# Designing an antibody Fv against the toxin RelE

Target, the addiction module toxin RelE from Bacilli: MYELQFTQYSQEELNKLDGSKMQFVDKAFKRIKDRGMKAGQPLTGKLKHCNKLKNNKLGLRIIFRQVDNKIEVIEIVAIGSRADKEVYKEATKRISEDD

Starting Fv: VH: DVQLQESGPSLVKPSQTLSLTCSVTGDSITSGFWSWIRKFPGNRLEYMGYVLNPDVTYYNPSLKSRISITRDTSKNQYYLDLNSVTTEDTATYYCANLVYGYWGQGTLVTVSA VL: DIVLTQSPATLSVTPGNSVSLSCRASQSIGKNLHWYQQKSHESPRLLIKFATTLESGIPSRFSGSGSGTDFTLSINSVETEDFGMYFCQQGKTNESTFGGGTKLEIK

The site centered on the target's N-terminal strand (Glu3 to Gln5), the loop residues Phe6 and Thr7, and the helix beginning at Gln8. Other helices contributed Asp26, Phe29, Lys30, Lys33, Glu97 and Asp98.

Heavy and light chain residues are marked H: and L:, numbered sequentially along each chain, and target residues have no prefix. All structures and binding effects here were computed, and none was tested experimentally. Each mutant was built on the best design so far, called the reference.

## H:Phe33 to Tyr and L:Gly91 to Glu

This mutant's predicted affinity was far lower than that of the starting design. H:Phe33 had packed against Phe6, Gln11 and Leu14, while L:Gly91 had formed a backbone-to-backbone hydrogen bond with Gln8. No reliable pose emerged, so the cause was uncertain, though a hydroxyl in a largely hydrophobic patch or a charged side chain beside Gln8 could each have been costly.

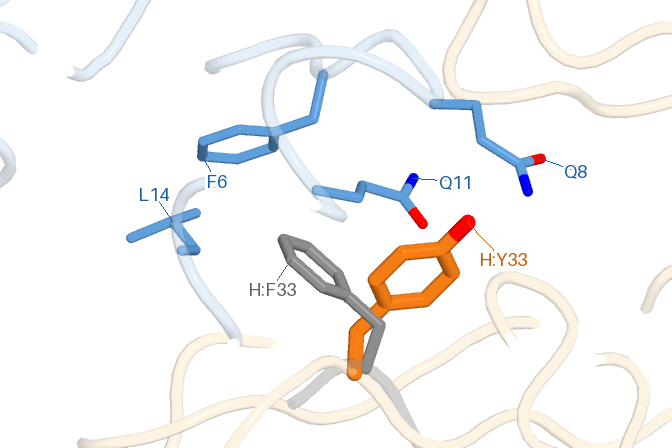
H:Phe33 to Tyr near Phe6, Gln8, Gln11 and Leu14, with the mutant overlaid on the earlier pose (old side chain gray, new one orange, target residues blue). The close-ups each come from a single predicted structure, whose polar contacts are dashed; only those that persist from model to model count as bonds in the text.

## H:Tyr100 to Phe and L:Thr93 to Asp

Relative to the reference, these mutations left the predicted interaction about as strong. H:Phe100 lay against Asn15 as the tyrosine had, suggesting that the hydroxyl mattered little. L:Asp93 only grazed Gln5 and Phe6, where threonine had packed on Gln5, and H:Phe33 gained a backbone hydrogen bond to Asn15. Neither mutation was kept.

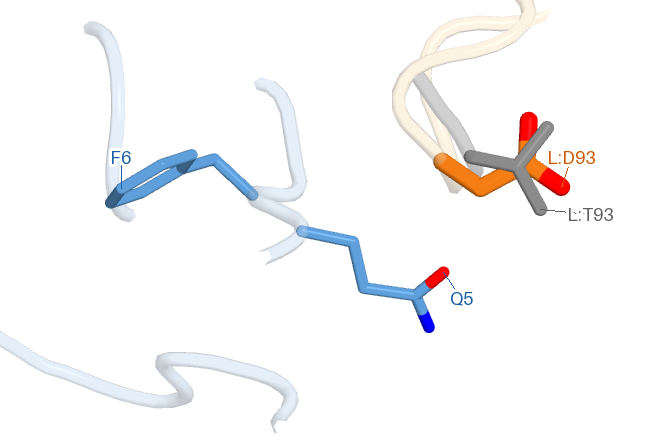
L:Thr93 to Asp beside Gln5 and Phe6.

## H:Phe33 to Asn and L:Asn94 to Ile

In this mutant, modeled binding was far weaker than in the reference. L:Asn94 had hydrogen-bonded to the backbone of Leu4 and Phe6, which an isoleucine side chain cannot do, and asparagine at H:33 removed the aromatic ring from Phe6 and Leu14. Either loss might have been responsible, but the model gave no dependable pose to inspect.

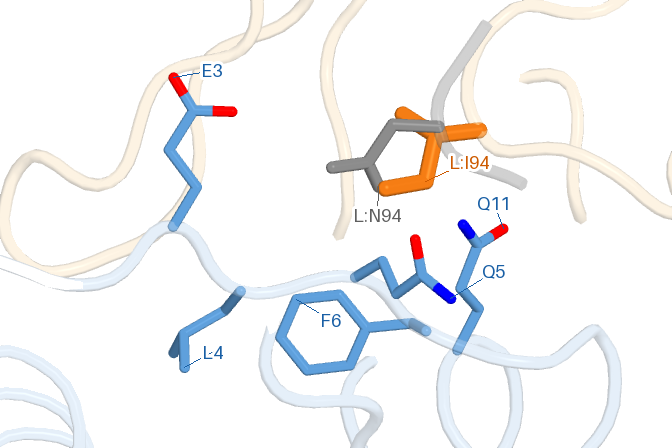
L:Asn94 to Ile with Glu3, Leu4, Gln5, Phe6 and Gln11.

## H:Phe33 to Pro and L:Gly30 to Leu

What this pair produced was weaker predicted binding. H:Pro33 still touched Gln11 but no longer reached Phe6 or Leu14. L:Leu30 packed against Ile95 and Glu97, where glycine had hardly made contact, and L:Gln89 gained a hydrogen bond to Gln8. Those additions apparently could not make up for the missing ring.

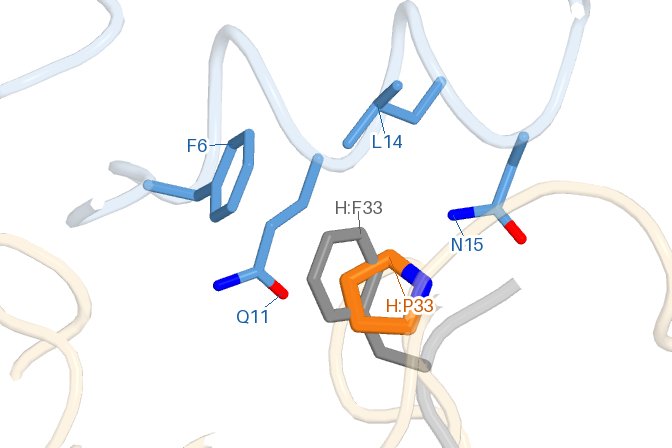
H:Phe33 to Pro with Phe6, Gln11, Leu14 and Asn15.

## L:Ile29 to Val and L:Asn32 to Leu

This mutant's computed affinity was higher, and it became the reference. L:Asn32 had only brushed Thr7, Gln8, Tyr9 and Asp98, whereas leucine settled against Thr7, Gln8 and Tyr9. A nonpolar side chain plausibly suited the tyrosine ring and threonine methyl better. L:29 had no steady target contact in either form, making leucine the likelier contributor, although the two mutations were not separated.

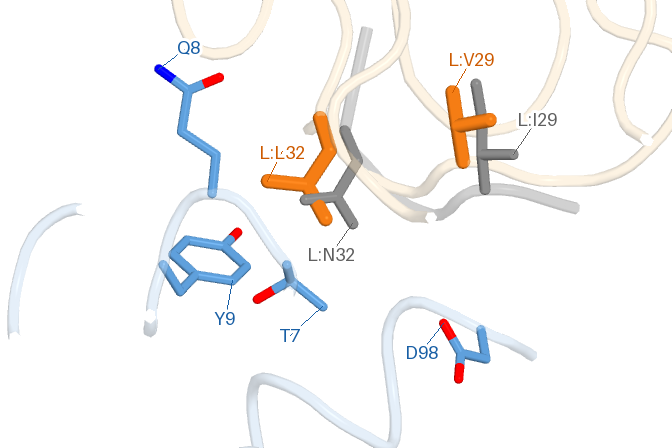
L:Asn32 to Leu and L:Ile29 to Val, shown with Thr7, Gln8, Tyr9 and Asp98.

## H:Tyr50 to Gly and H:Asn53 to Lys

Compared with the new reference, this pair weakened the predicted interaction. H:Lys53 replaced a hydrogen bond to Asp26 with packing and a salt bridge, while H:Gly50 gave up a faint contact with Leu4 and Phe6. Packing also disappeared between H:Phe33 and Leu14, H:Leu52 and Phe29, and H:Asp55 and Lys30. The tyrosine may have been supporting the surrounding loops.

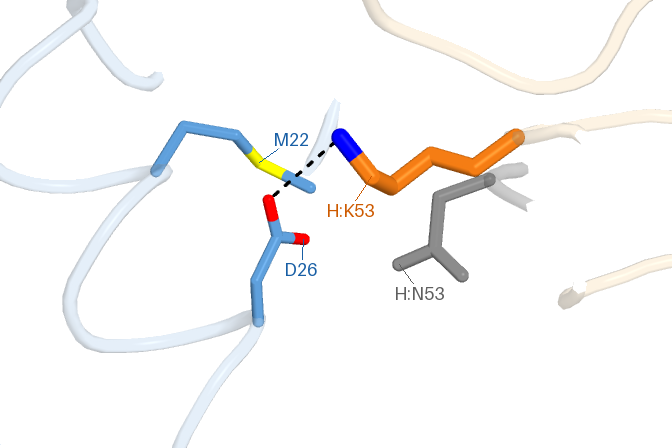
H:Asn53 to Lys near Met22 and Asp26.

## H:Tyr100 to Asn and L:Glu95 to His

Here the modeled association was stronger than in the reference, and both mutations were carried forward. H:Asn100 hydrogen-bonded to Asn15, against which the tyrosine had simply rested. Amides can both donate and accept hydrogen bonds, so this looked like a better chemical match. L:95 made no lasting target contact before or after, though an indirect effect of removing its negative charge remained possible.

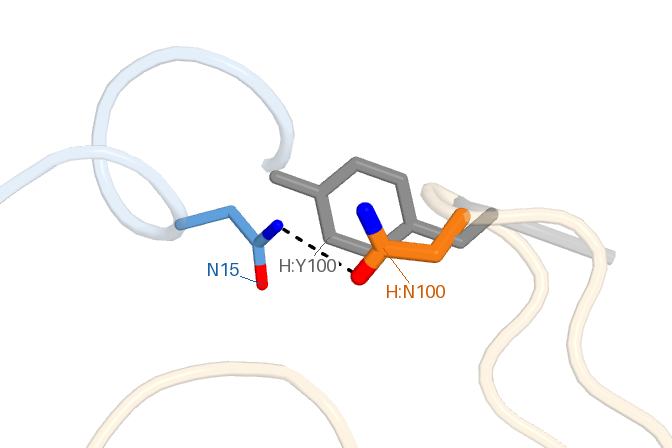
H:Tyr100 to Asn beside Asn15.

## L:Leu32 to Phe and L:Asn94 to Asp

These mutations resulted in weaker expected binding. L:Phe32 kept Gln8 and Tyr9 but lost Thr7. L:Asp94 stayed against Gln5 and hydrogen-bonded to Gln11 instead of the Leu4 and Phe6 backbone; unlike an amide, a carboxylate cannot donate to a backbone carbonyl. The L:Gly91 hydrogen bond and L:His34 packing with Gln8 also vanished, as did L:Phe50 packing on Tyr9, suggesting a wider loosening of the light chain's fit.

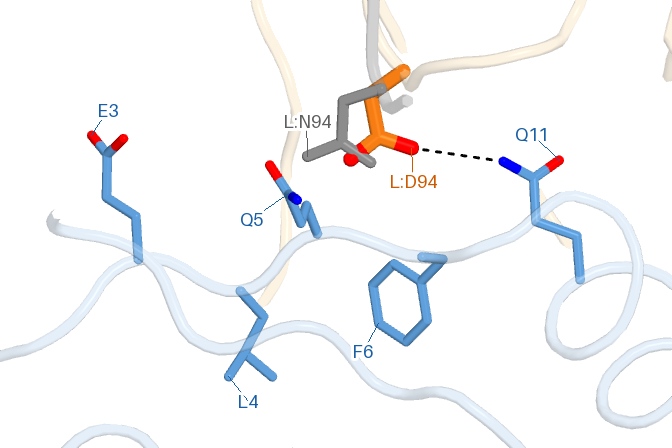
L:Asn94 to Asp among Glu3, Leu4, Gln5, Phe6 and Gln11.

## H:Tyr50 to Phe and L:Gly91 to Phe

The mutant's predicted affinity fell below the reference's. H:Phe50 packed on Phe6 more closely than tyrosine had, and L:Phe91 kept the backbone hydrogen bond to Gln8 while adding packing. However, L:Leu32 lost contact with Gln8 and H:Asp55 stopped packing on Lys30. The new ring at L:91 may have taken space its neighbor needed.

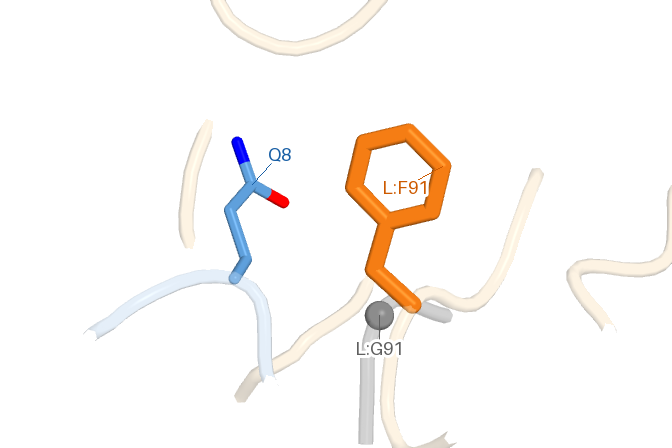
L:Gly91 to Phe beside Gln8.

## H:Asn100 to His and L:Lys92 to Pro

Relative to the reference, this pair made the computed interaction far weaker. H:His100 touched Asn15 without the hydrogen bond. L:Pro92 packed on Thr7, whereas the lysine had only skimmed Phe6, Thr7, Glu72 and Asp98. Meanwhile L:Leu32 came away from Thr7 and Tyr9, and the L:Lys49 salt bridge to Glu12 broke. Earlier designs had managed with a ring at H:100, so proline's constraint on the backbone was a plausible further cause.

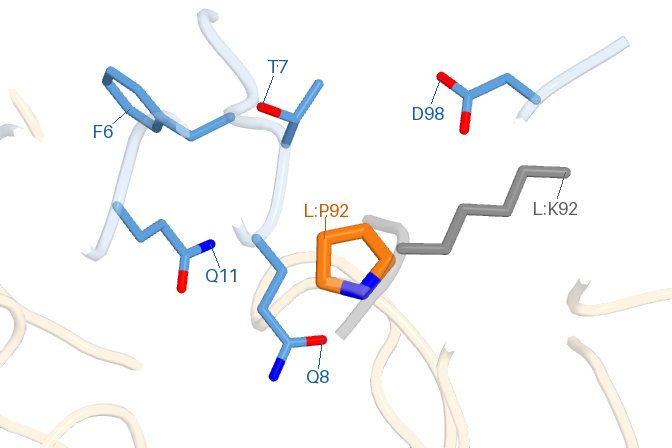
L:Lys92 to Pro with Phe6, Thr7, Gln8, Gln11 and Asp98.

## H:Tyr50 to Val and L:Lys49 to Arg

In this mutant, predicted binding was much weaker. L:Arg49 preserved the salt bridge to Glu12, but H:Val50 lost the tyrosine's light touch on Leu4 and Phe6. Although H:Tyr58 gained a hydrogen bond to the Leu4 backbone, H:Leu52 left Phe29, and H:Asp55 lost its packing and salt bridge with Lys30. That again suggested a supporting role for H:Tyr50, without clearing the bulkier arginine.

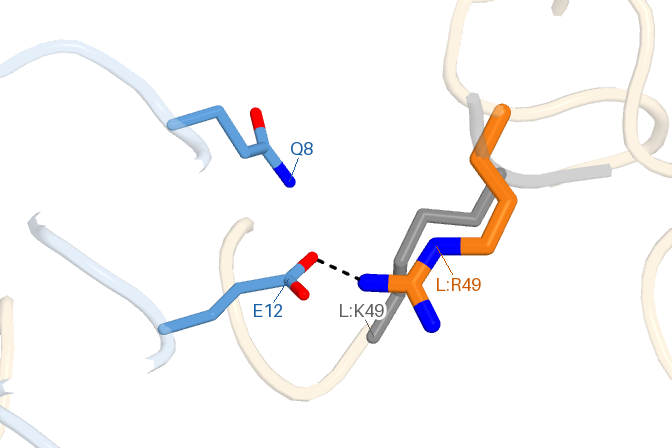
L:Lys49 to Arg near Gln8 and Glu12.

## H:Gly101 to Asp and L:His95 to Gln

These mutations produced essentially unaltered binding in the model. Neither position contacted the target consistently, before or after, which probably explained the tolerance. The reference stayed as it was.

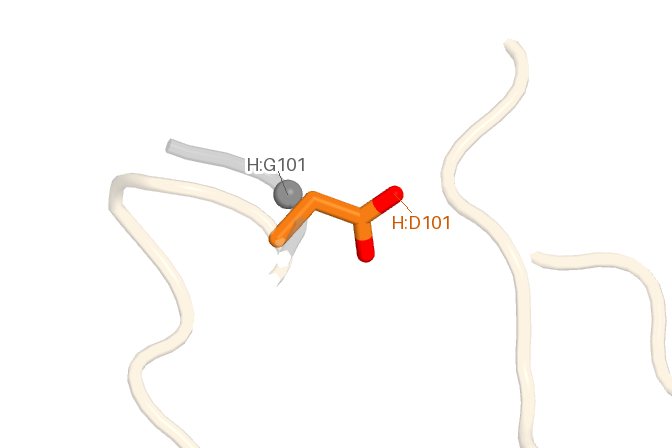
H:Gly101 to Asp, with no target residue close enough to draw.

## H:Ser31 to Leu and L:Lys49 to Tyr

This mutant's expected affinity was far lower. The Fv adopted a different pose, with H:31 moving from Met22 to Leu4 and Phe6, and L:Tyr49 lying against Lys27. The salt bridge from L:49 to Glu12 was gone. The new contacts therefore reflected a rearranged complex and said little about how either residue fitted the original site.

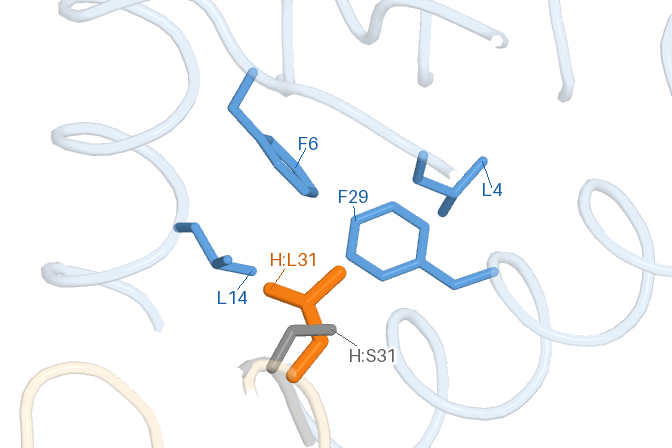
H:Ser31 to Leu with Leu4, Phe6, Leu14 and Phe29, the earlier binder overlaid on the new pose.

## H:Val56 to Ile and L:Ser96 to Val

Against the reference, this pair strengthened the predicted interaction, and both mutations were kept. H:Ile56 retained Phe6 and Phe29 and also reached Leu4, so its extra carbon seemed to fill out that hydrophobic patch. L:96 had no steady target contact either way, but may have acted indirectly.

Gln8 gained hydrogen bonds from L:Gln89 and the H:Leu98 backbone. The H:Asn53 hydrogen bond to Asp26 was lost, along with H:Leu52 packing on Phe29 and H:Asp55 packing on Lys30. Those contacts thus appeared dispensable, and their loss alone was unlikely to explain the H:50 mutants.

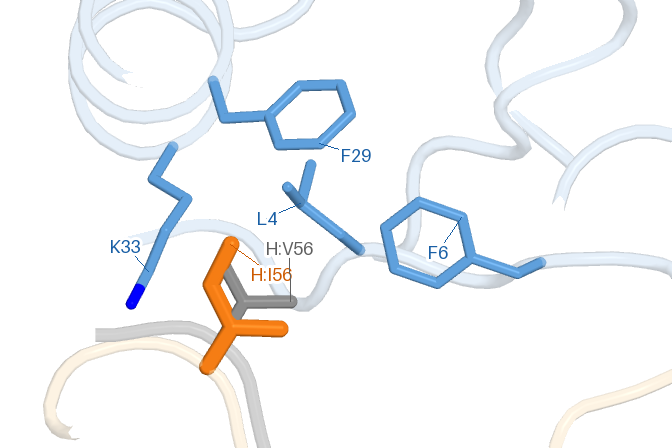
H:Val56 to Ile with Leu4, Phe6, Phe29 and Lys33.

## H:Val99 to Thr and L:Gly91 to Leu

In this mutant, the modeled association was far weaker than in the reference. H:Thr99 hydrogen-bonded to Gln11 but gave up valine's packing on Glu12 and Asn15. L:Leu91 made a backbone hydrogen bond to Gln11 in place of Gln8. The pose shifted, pulling H:Ile56 off Leu4 and Phe6 and breaking the H:Leu98 bond to Gln8. New contacts at Leu14, Met22 and Phe29 apparently did not compensate.

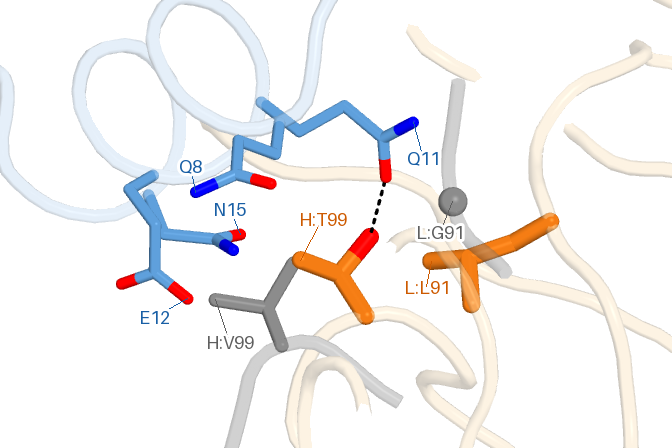
H:Val99 to Thr and L:Gly91 to Leu with Gln8, Gln11, Glu12 and Asn15.

## L:Leu32 to Ser and L:His34 to Trp

What these mutations produced was far weaker predicted binding. L:Ser32 merely grazed Tyr9, where leucine had covered Thr7, Gln8 and Tyr9. L:Trp34 packed on Gln8 but lacked histidine's hydrogen bond. Gln8 also lost its bonds to H:Leu98 and L:Gln89, and L:Lys92 lost its salt bridge to Asp98. Shrinking one side chain and enlarging the other probably spoiled the pocket around Gln8.

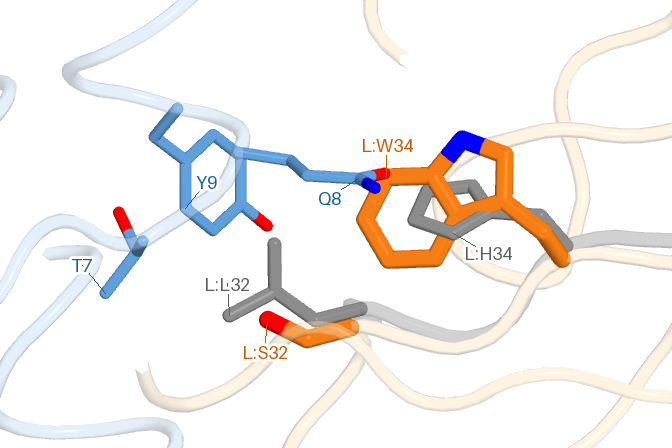
L:Leu32 to Ser and L:His34 to Trp with Thr7, Gln8 and Tyr9.

## The final design

The best design overall was the mutant that introduced H:Val56 to Ile and L:Ser96 to Val. It also carried L:Ile29 to Val, L:Asn32 to Leu, H:Tyr100 to Asn and L:Glu95 to His. Its interface was modeled with confidence, and its predicted binding was far stronger than the starting design's.

Final Fv: VH: DVQLQESGPSLVKPSQTLSLTCSVTGDSITSGFWSWIRKFPGNRLEYMGYVLNPDITYYNPSLKSRISITRDTSKNQYYLDLNSVTTEDTATYYCANLVNGYWGQGTLVTVSA VL: DIVLTQSPATLSVTPGNSVSLSCRASQSVGKLLHWYQQKSHESPRLLIKFATTLESGIPSRFSGSGSGTDFTLSINSVETEDFGMYFCQQGKTNHVTFGGGTKLEIK

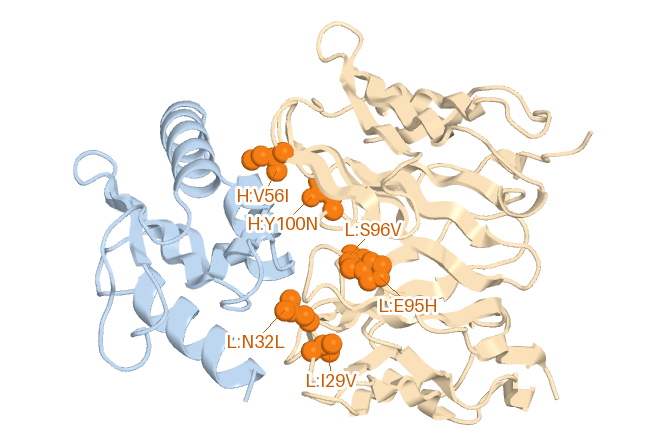
The whole final complex, with the target pale blue, the binder pale orange and side chains that differ from the start as orange spheres.

## What this target wants from a binder

Because mutations came in pairs, preferences at single positions remained inferences. The predictions favored a snug polar pocket for Gln8, with hydrogen bonds from L:His34, L:Gln89 and the backbones of L:Gly91 and H:Leu98. Beside it, they favored a medium-sized aliphatic residue, L:Leu32, across Thr7, Gln8 and Tyr9, together with the ring of L:Phe50.

The patch of Leu4, Phe6, Leu14 and Phe29 was best served by hydrophobic side chains, H:Phe33 and H:Ile56, while H:Val99 packed along the helix. The favored polar partners were amides at L:94 for the Leu4 and Phe6 backbone and at H:100 for Asn15, and lysines at L:49 for Glu12 and L:92 for Asp98.

The predictions argued against adding a side chain at L:Gly91, putting proline at L:92, or replacing H:Phe33, H:Tyr50, L:Lys49 or L:Asn94 with the residues tried. A new salt bridge or packing contact was generally not enough when the fit around Gln8 or the hydrophobic patch suffered.